# Mutating an antibody Fv against a Flavobacteriaceae CYTH domain-containing protein

The target is a CYTH domain-containing protein from Flavobacteriaceae, possibly just one domain of it. The site combines helical surface with neighboring strands and loops, and mixes hydrophobic side chains with charged ones. All structures and outcomes here are computed rather than measured, and real binding may differ.

Target sequence: MKFNWISEKEIDDSLKKFCIDLEYHLRPRITRFLMERLELECEGDFSSFYFDVDLTSEKLRIGPKTPLSLTQKIIFDFQSEFGTFTFPQPKPSI

Starting Fv: VH: QVQLVQSGAEVKKPGASVKVSCKAFGYNFTNHYLHWVRQAPGQGLEWVGWIDPYDGETNYAQKFQGRVTMTRDTSISTAYMELSRLRSDDTAVYYCAREHQIFLILRIWGQGTMVTVSS VL: DIQMTQSPSSVSASVGDRVTIACRASESVSAFLNWYQQRPGKAPQLLIYAAVFLASGVPSRFSGSGSGTDFTLTINSLQPEDFATYYCQQAYGDTRTFGGGTKLEIK

Backbone model:
């Protein structure tokens, strides 16, 4: 899997190190998520997955280079687990 | 709605133990670390430790090693922090907080539990 | 455990002032540095993450800078609602230690 880092601020050497270290923490969590849902379909090979980490908006998304058929299988579970603010929350009970 | 609801206030004597609960609502309990942070009256925030509810792995601040135990019951989406051998300087509000596993931030906090340790 | 030192411990300022708060780590935490605001009787609220990024919903008068061991929170044009206590917190590795806090009081 590959990570694309999005920021309105310049990613200087300090932020590059942050991105590298954060990716180290993210990879096992995302791998566990994918193994639980797509192990048989992908045969444990997740190299086709791309993830966008948007530092400005505080969001993680499945990147557009990821095959749509794979994205569609997991998008709701992915948003539930990783993207608490990825789309509008249901309005409070009225 | 994502929220954390903690157990009520406790009054304890020195030498006793206290166990505070933190019940999670509105998200998959096992997917996020839970942290415990305390604040003595008029004092700053002090990190106590975290638990991974997925497997029960814990990490405690050095100051609390040997006195704190963090556990969880995944069947009721509840985490616990137990502090033993209480002394008066353990008097504090104890918060649980959920870590955002991507950005490593404490965005969701419980309401706090006051623990008072007095003779 | 990584120690976090904040300065000053308190500051008095007027509405409209620019306030700067410093945070120092005992060892490098890269950009894994968060800032929280705490109003009296409330749980802390996130202001800044990764040293420089505003959390969602935080006004642009707040800004963060620094990396490694030395970090700064700046509040431009102080507002009445900004009178609170501010904490830095490192998120490097397996611990999450807080600074001692900086109480911002109205002059």
């Amino acid at each position: 899997m590959k990570f694309n880092w999005i920021s309105e601020k310049e990613i200087d050497d300090s932020l590059k190190k942050f991105c590298i270290d954060l990716e180290y923490h993210l990879r096992p969590r995302i791998t566990r998520f994918l193994m639980e849902r797509l192990e048989l379909e992908c045969e444990g090979d997740f190299s086709s997955f791309y993830f966008d980490v948007d530092l400005t908006s505080e969001k993680l998304r499945i990147g557009p280079k990821t095959p749509l058929s794979l994205t569609q299988k997991i998008i709701f579970d992915f948003q539930s687990e990783f993207g608490t603010f990825t789309f509008p929350q249901p309005k409070p009970s009225i | 709605q994502v929220q954390l609801v903690q157990s009520g206030a406790e009054v304890k004597k020195p030498g006793a133990s206290v166990k505070v609960s933190c019940k999670a609502f509105g998200y998959n309990f096992t997917n996020h670390y839970l942290h415990w942070v305390r604040q003595a009256p008029g004092q700053g925030l002090e990190w106590v430790g975290w638990i991974d509810p997925y497997d029960g792995e814990t990490n405690y601040a050095q100051k609390f090693q040997g006195r704190v135990t963090m556990t969880r019951d995944t069947s009721i989406s509840t985490a616990y922090m137990e502090l033993s051998r209480l002394r008066s300087d353990d008097t504090a509000v104890y918060y649980c907080a959920r870590e955002h596993q991507i950005f490593l931030i404490l965005r969701i906090w419980g309401q706090g539990t006051m623990v008072t340790v007095s003779s | 455990d990584i120690q976090m030192t904040q300065s000053p411990s308190s500051v008095s300022a007027s509405v409209g002032d620019r306030v700067t708060i410093a945070c120092r780590a005992s060892e490098s935490v890269s950009a894994f540095l968060n800032w929280y605001q705490q109003r009296p009787g409330k749980a802390p609220q996130l202001l800044i993450y990764a040293a420089v990024f505003l959390a969602s919903g935080v006004p642009s008068r707040f800004s963060g800078s620094g990396s490694g061991t030395d970090f700064t929170l700046t509040i431009n044009s102080l507002q009445p609602e900004d009178f609170a206590t501010y904490y830095c917190q490192q998120a490097y590795g397996d611990t999450r230690t807080f600074g001692g806090g900086t109480k911002l009081e109205i002059k």

Binder residues carry H: or L: for the heavy or light chain, and target residues have no prefix. Numbering is sequential along each chain. Each variant is compared with its parent, the best design so far.

## 1. L:A50I

L:Ala50, in CDR-L2, rests against Phe18 on a target helix. Once L:A50I is made, the binder is predicted to grip far more loosely than the parent. No reliable pose emerges, but a branched side chain may simply not fit where the methyl group sits.

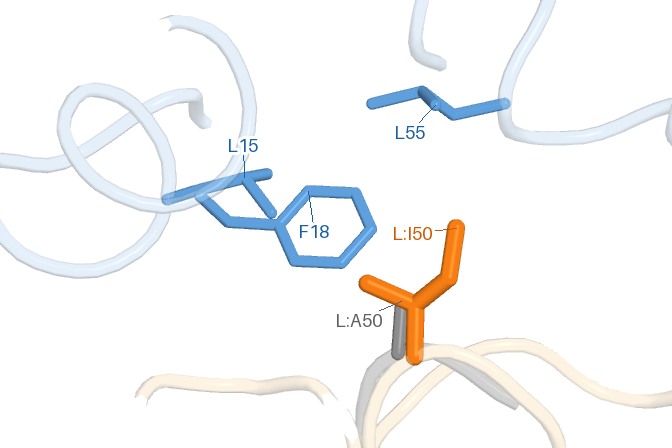
L:A50I near Leu15, Phe18 and Leu55, with the old side chain gray, the new one orange and target residues blue. In every panel, a dashed line is a polar contact in that particular model; only those that persist from model to model count as bonds in the text.

## 2. H:I102L and L:A50L

H:Ile102 in CDR-H3 packs against Leu26, Leu60 and Phe82, while L:Ala50 meets Phe18. The double-leucine variant looks like a much worse binder in the prediction, and its placement is uncertain. Crowding at L:50 would fit both this result and the previous one, though H:I102L may also contribute.

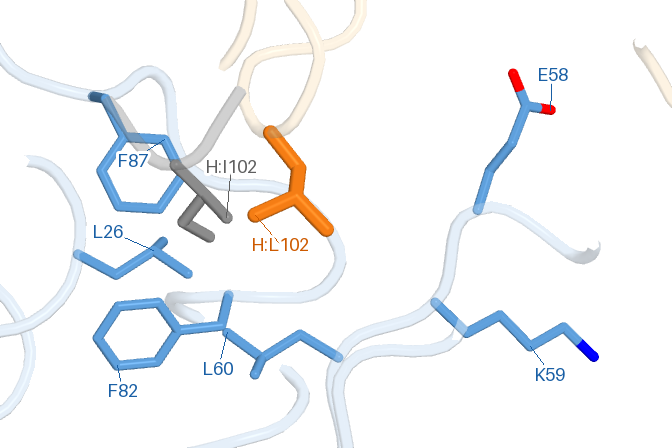
H:I102L with target residues including Leu26, Leu60 and Phe82.

## 3. H:I105H and L:A31W

H:Ile105 in CDR-H3 grazes Glu58, and L:Ala31 in CDR-L1 lies against Phe18. With histidine and tryptophan in their places, the modelled interaction is severely undermined. There is no trustworthy complex to inspect. The indole could be too large beside the helix, but the histidine cannot be excluded.

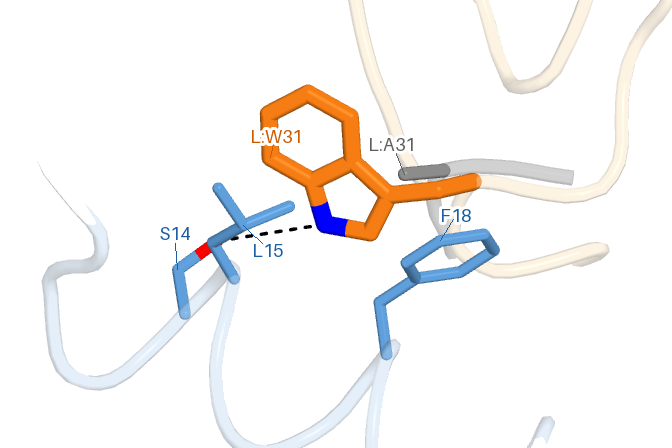
L:A31W beside Ser14, Leu15 and Phe18.

## 4. H:F103E and L:S56Y

H:Phe103 in CDR-H3 lies across Val53, Leu55, Glu58 and Lys59, and the backbone of L:Ser56 in CDR-L2 hydrogen-bonds to Glu58. This variant is computed to bind far more weakly than the parent, with no dependable pose. A carboxylate should suit neither the hydrophobic residues nor the acidic Glu58, although this pair does not separate the two mutations.

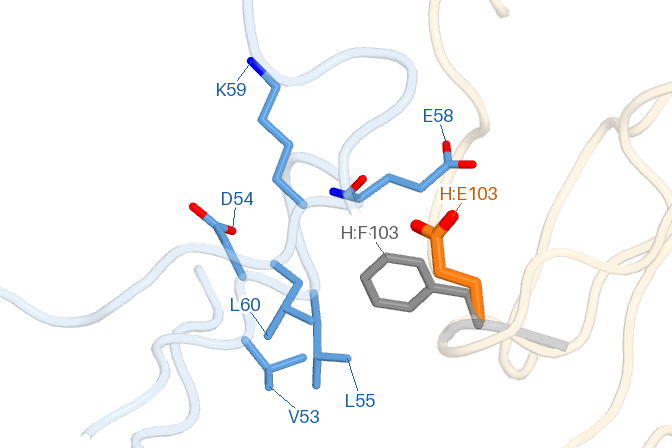
H:F103E laid onto the parent's pose, near Val53, Leu55, Glu58 and Lys59.

## 5. H:I105Y and L:S30V

H:Ile105 only brushes Glu58, and L:Ser30 in CDR-L1 skims Ser14, Lys17, Phe18 and Asp21. Together, the mutations seem favorable to predicted binding, and this variant becomes the parent.

H:Tyr105 packs against Glu58 and hydrogen-bonds to it, while L:Val30 settles onto Lys17 and Phe18. Elsewhere, L:Ser56 adds a hydrogen bond to Glu58, and H:Phe103 trades Lys59 for Leu22. Turning marginal contacts into close ones probably helps, but neither mutation can take the credit alone.

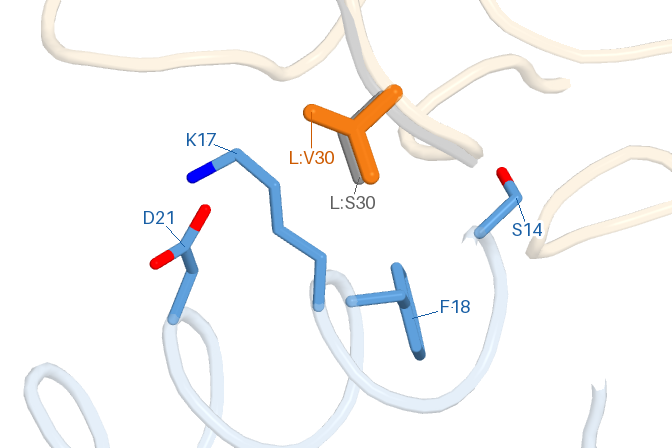
L:S30V beside Ser14, Lys17, Phe18 and Asp21.

## 6. H:L104F and L:Y49S

H:Leu104 in CDR-H3 contacts Leu22 and His25. The framework residue L:Tyr49 hydrogen-bonds to the Leu55 backbone and leans on Glu58. Once both are replaced, the binder is expected to hold far more loosely, and it cannot be placed reliably. Serine probably lacks the reach for tyrosine's contacts, and phenylalanine may crowd the helix.

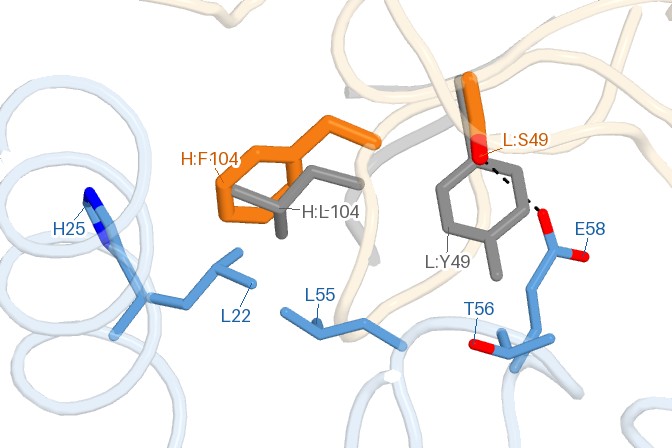
H:L104F and L:Y49S with Leu22, His25, Leu55, Thr56 and Glu58.

## 7. H:F103Q and L:V52Q

In this parent, H:Phe103 touches Leu22, Val53, Leu55 and Glu58, and L:Val52 in CDR-L2 touches Lys9. The double-glutamine variant looks like a far poorer binder in the model, and its pose is unresolved. Glutamine is neutral, so if H:103 is responsible, losing the ring may be enough without any charge repulsion.

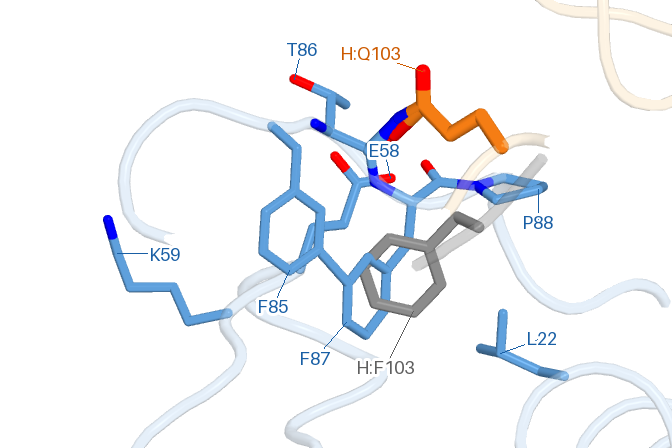
H:F103Q with target residues including Leu22, Glu58, Lys59 and Phe87.

## 8. H:D52K and L:F53N

H:Asp52 in CDR-H2 hardly reaches Arg32, whereas L:Phe53 in CDR-L2 nestles among Ser7, Lys9, Leu15, Leu55 and Thr56. These mutations greatly undermine the predicted interaction, leaving no credible pose. Asparagine would give up broad aromatic packing, and lysine would put a positive charge near Arg32. Either could matter.

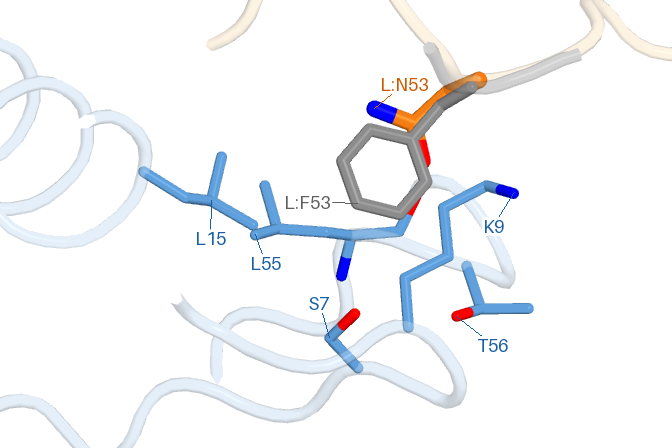
L:F53N laid onto the parent's pose, among Ser7, Lys9, Leu15, Leu55 and Thr56.

## 9. L:F53S and L:Y92R

Here serine replaces the L:Phe53 ring beside Leu15 and Leu55, and arginine replaces L:Tyr92 in CDR-L3, which grazes Lys17 and Asp21. Computed binding is far weaker than the parent's, and the new contacts cannot be read with confidence. Loss of the ring is the simplest explanation shared with the previous variant, though neither isolates it.

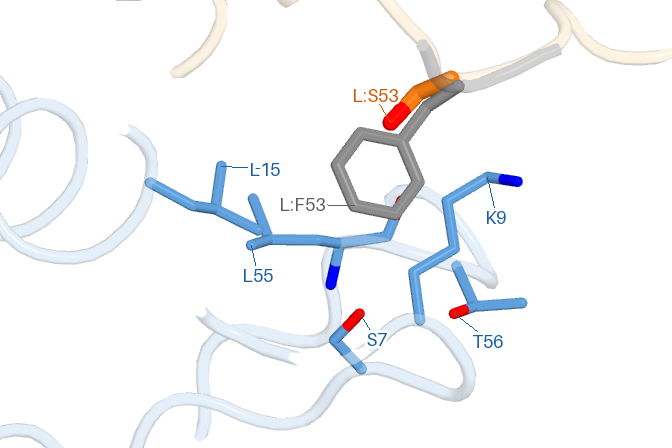
L:F53S laid onto the parent's pose, with Ser7, Lys9, Leu15, Leu55 and Thr56.

## 10. H:Y105P and L:V30S

H:Tyr105 hydrogen-bonds to Glu58, and L:Val30, here returned to serine, packs against Lys17 and Phe18. The pair seems strongly unfavorable to predicted binding.

Proline makes no lasting target contact, and serine only skims Phe18 and Asp21. The pose shifts: L:Tyr49 gains a hydrogen bond to the Thr56 backbone, but H:Leu104 leaves Leu22, L:Phe53 leaves Ser7, and L:Ser56 loses its backbone bond to Glu58. Beyond these lost contacts, proline may distort CDR-H3.

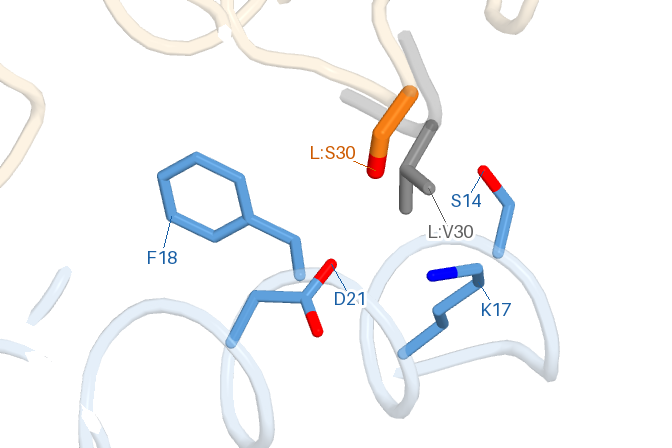
L:V30S beside Ser14, Lys17, Phe18 and Asp21.

## 11. L:Y49A and L:S56K

L:Tyr49 engages the Leu55 backbone and Glu58, while L:Ser56 hydrogen-bonds to Glu58 and touches Phe87. Once both are changed, the predicted grip is looser than the parent's.

L:Ala49 scarcely reaches Glu58, L:Lys56 lies against Thr86 instead, and L:Phe53 loses Ser7. The lysine forms no salt bridge with Glu58, so the likely cost is hydrogen bonding removed without replacement.

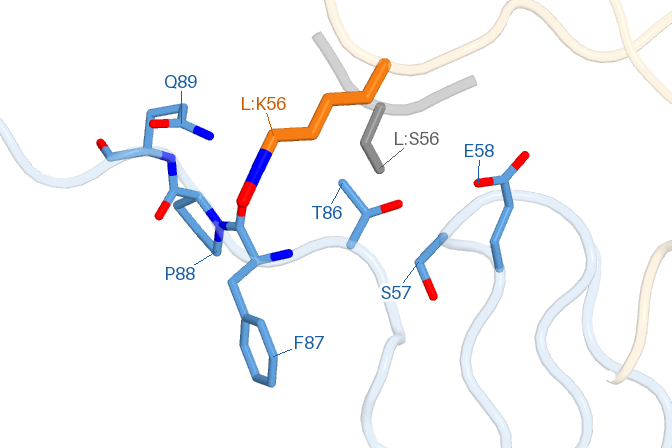
L:S56K with target residues including Glu58, Thr86 and Phe87.

## 12. L:F32Y

L:Phe32 in CDR-L1 sits against Phe18, Asp21 and Leu22. In the prediction, the L:F32Y variant looks like a much worse binder than the parent.

The tyrosine still packs against Phe18 and Asp21 and now hydrogen-bonds to the backbones of Phe18 and Leu22. The pose shifts, bringing H:Val2 onto Phe87 and L:Val30 onto Ser14. Accommodating a hydroxyl in this largely hydrophobic spot probably costs more than the new bonds return.

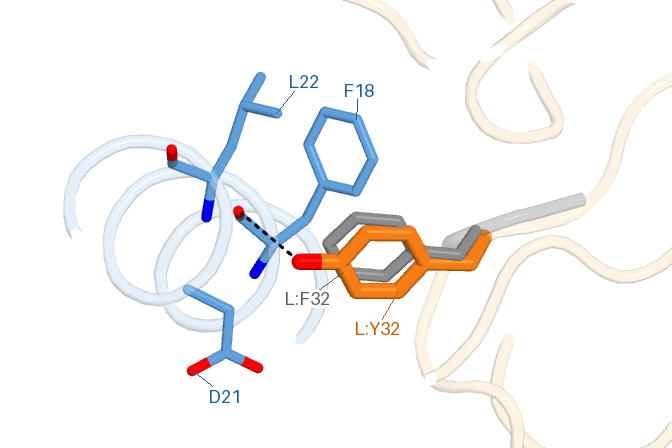
L:F32Y against Phe18, Asp21 and Leu22.

## 13. H:F103E

This mutation now comes alone, replacing the ring that contacts Leu22, Val53, Leu55 and Glu58. Due to H:F103E, the modelled interaction is badly undermined, and no convincing pose remains. The single change is therefore sufficient. Lost hydrophobic packing would fit the glutamine variant too, with repulsion from Glu58 a possible extra penalty here.

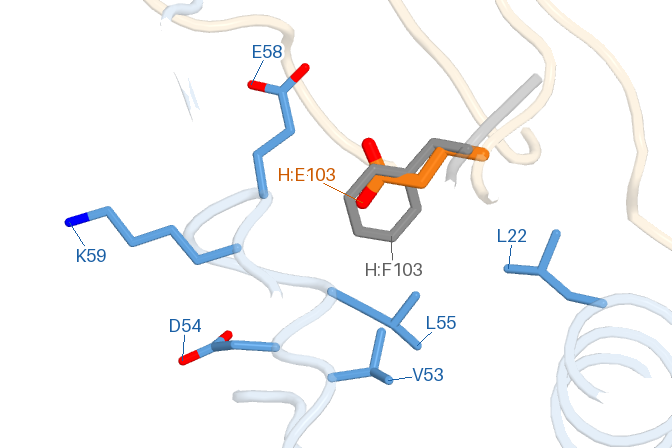
H:F103E laid onto the parent's pose, near Leu22, Val53, Leu55 and Glu58.

## 14. H:Y54W and H:Q101Y

H:Tyr54 in CDR-H2 rests on Arg32. H:Gln101 in CDR-H3 hydrogen-bonds to the Glu81 backbone and touches Phe82. With both enlarged, the binder is predicted to bind more weakly than the parent.

H:Trp54 keeps Arg32, while H:Tyr101 packs against Arg29 and Phe82 and bonds to the Phe82 backbone. H:Asn28 gains a hydrogen bond to Glu81, but L:Ser56 loses one to Glu58 and H:Phe103 leaves Leu22. These mixed changes offer no clear explanation.

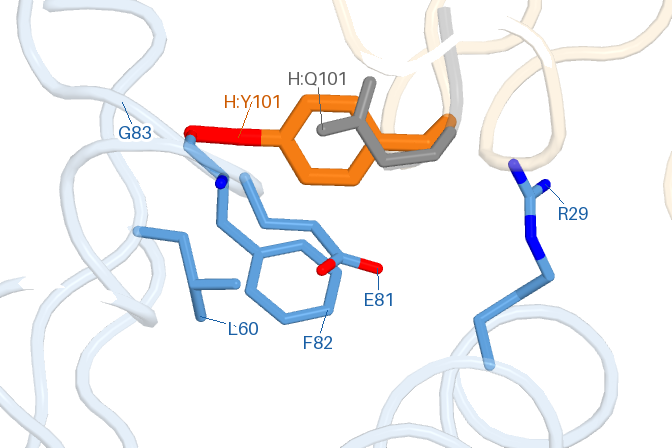
H:Q101Y with target residues including Arg29, Glu81 and Phe82.

## 15. H:H100N

H:His100 in CDR-H3 has no persistent contact with the target. H:H100N seems favorable to predicted binding, and it is carried forward. The asparagine makes no stable contact either, and H:Phe103 loses Leu22, so the contacts do not explain the gain. An indirect effect on loop conformation is possible.

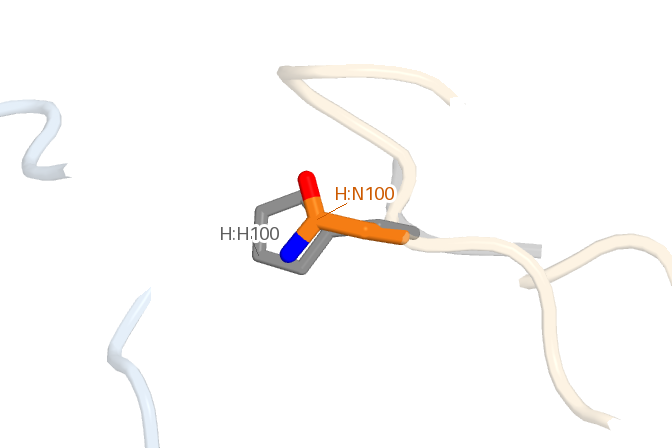
H:H100N, with no target residue close enough to draw.

## 16. H:Y33L and L:A31L

H:Tyr33 in CDR-H1 hydrogen-bonds to Arg29 in the starting design but only grazes it in this parent. L:Ala31 touches Phe18. Once both become leucine, the binder is expected to grip more tightly, and both mutations are kept.

H:Leu33 remains marginal, whereas L:Leu31 spreads across Ser14, Leu15 and Phe18. That broader packing is a plausible reason, though it is not isolated. The space may admit leucine while being too small for tryptophan.

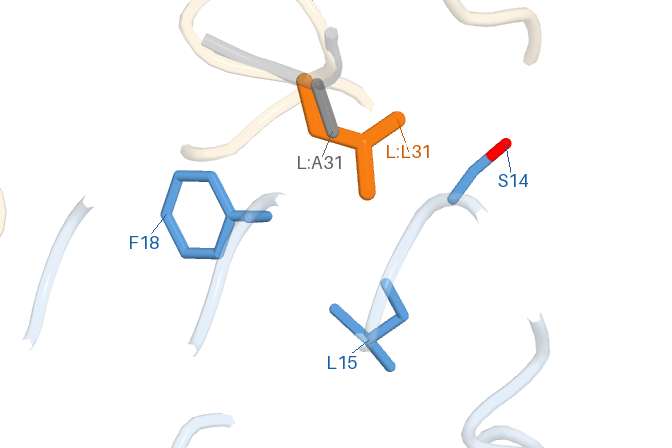
L:A31L against Ser14, Leu15 and Phe18.

## What the target wants from a binder

The best design is variant 16, carrying H:Y33L, H:H100N, H:I105Y, L:S30V and L:A31L. It is predicted to bind far better than the starting Fv, with a confidently modelled interface.

Final Fv: VH: QVQLVQSGAEVKKPGASVKVSCKAFGYNFTNHLLHWVRQAPGQGLEWVGWIDPYDGETNYAQKFQGRVTMTRDTSISTAYMELSRLRSDDTAVYYCARENQIFLYLRIWGQGTMVTVSS VL: DIQMTQSPSSVSASVGDRVTIACRASESVVLFLNWYQQRPGKAPQLLIYAAVFLASGVPSRFSGSGSGTDFTLTINSLQPEDFATYYCQQAYGDTRTFGGGTKLEIK

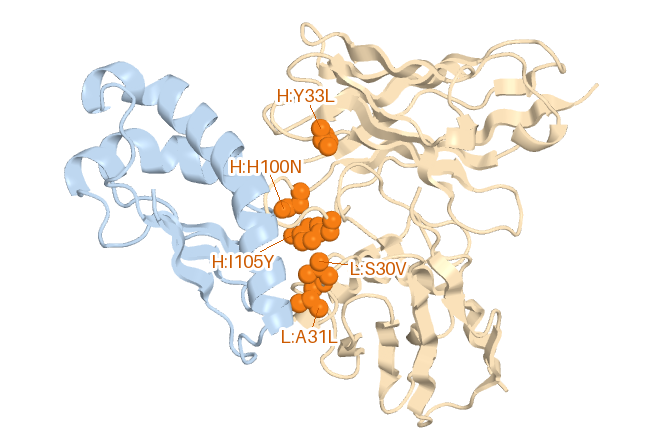
The whole final complex, with the target pale blue, the binder pale orange and side chains that differ from the start as orange spheres.

The predictions favor a hydrophobic CDR-H3 tip, with H:Ile102 against Leu26, Leu60 and Phe82, H:Phe103 across Val53 and Leu55, and H:Leu104 on Leu22 and His25. Around Phe18, they favor nonpolar side chains of fitting size: valine at L:30, leucine at L:31, phenylalanine at L:32 and a small alanine at L:50. L:Phe53 supplies a ring between Leu15 and Leu55.

Glu58 is the polar focus, with hydrogen bonds from H:Tyr105 and the L:Ser56 backbone, a salt bridge from H:Arg107, and packing from L:Tyr49. Away from direct contact, asparagine is preferred to histidine at H:100.

The clearest things to avoid, on single-mutation predictions, are an acid at H:103 and an added hydroxyl at L:32. Paired mutations also argue, less directly, against bulk at L:50, small polar residues at L:53, shortening L:Tyr49 and proline at H:105. Overall, the predictions favor keeping the established hydrophobic contacts and filling out the loose ones around them.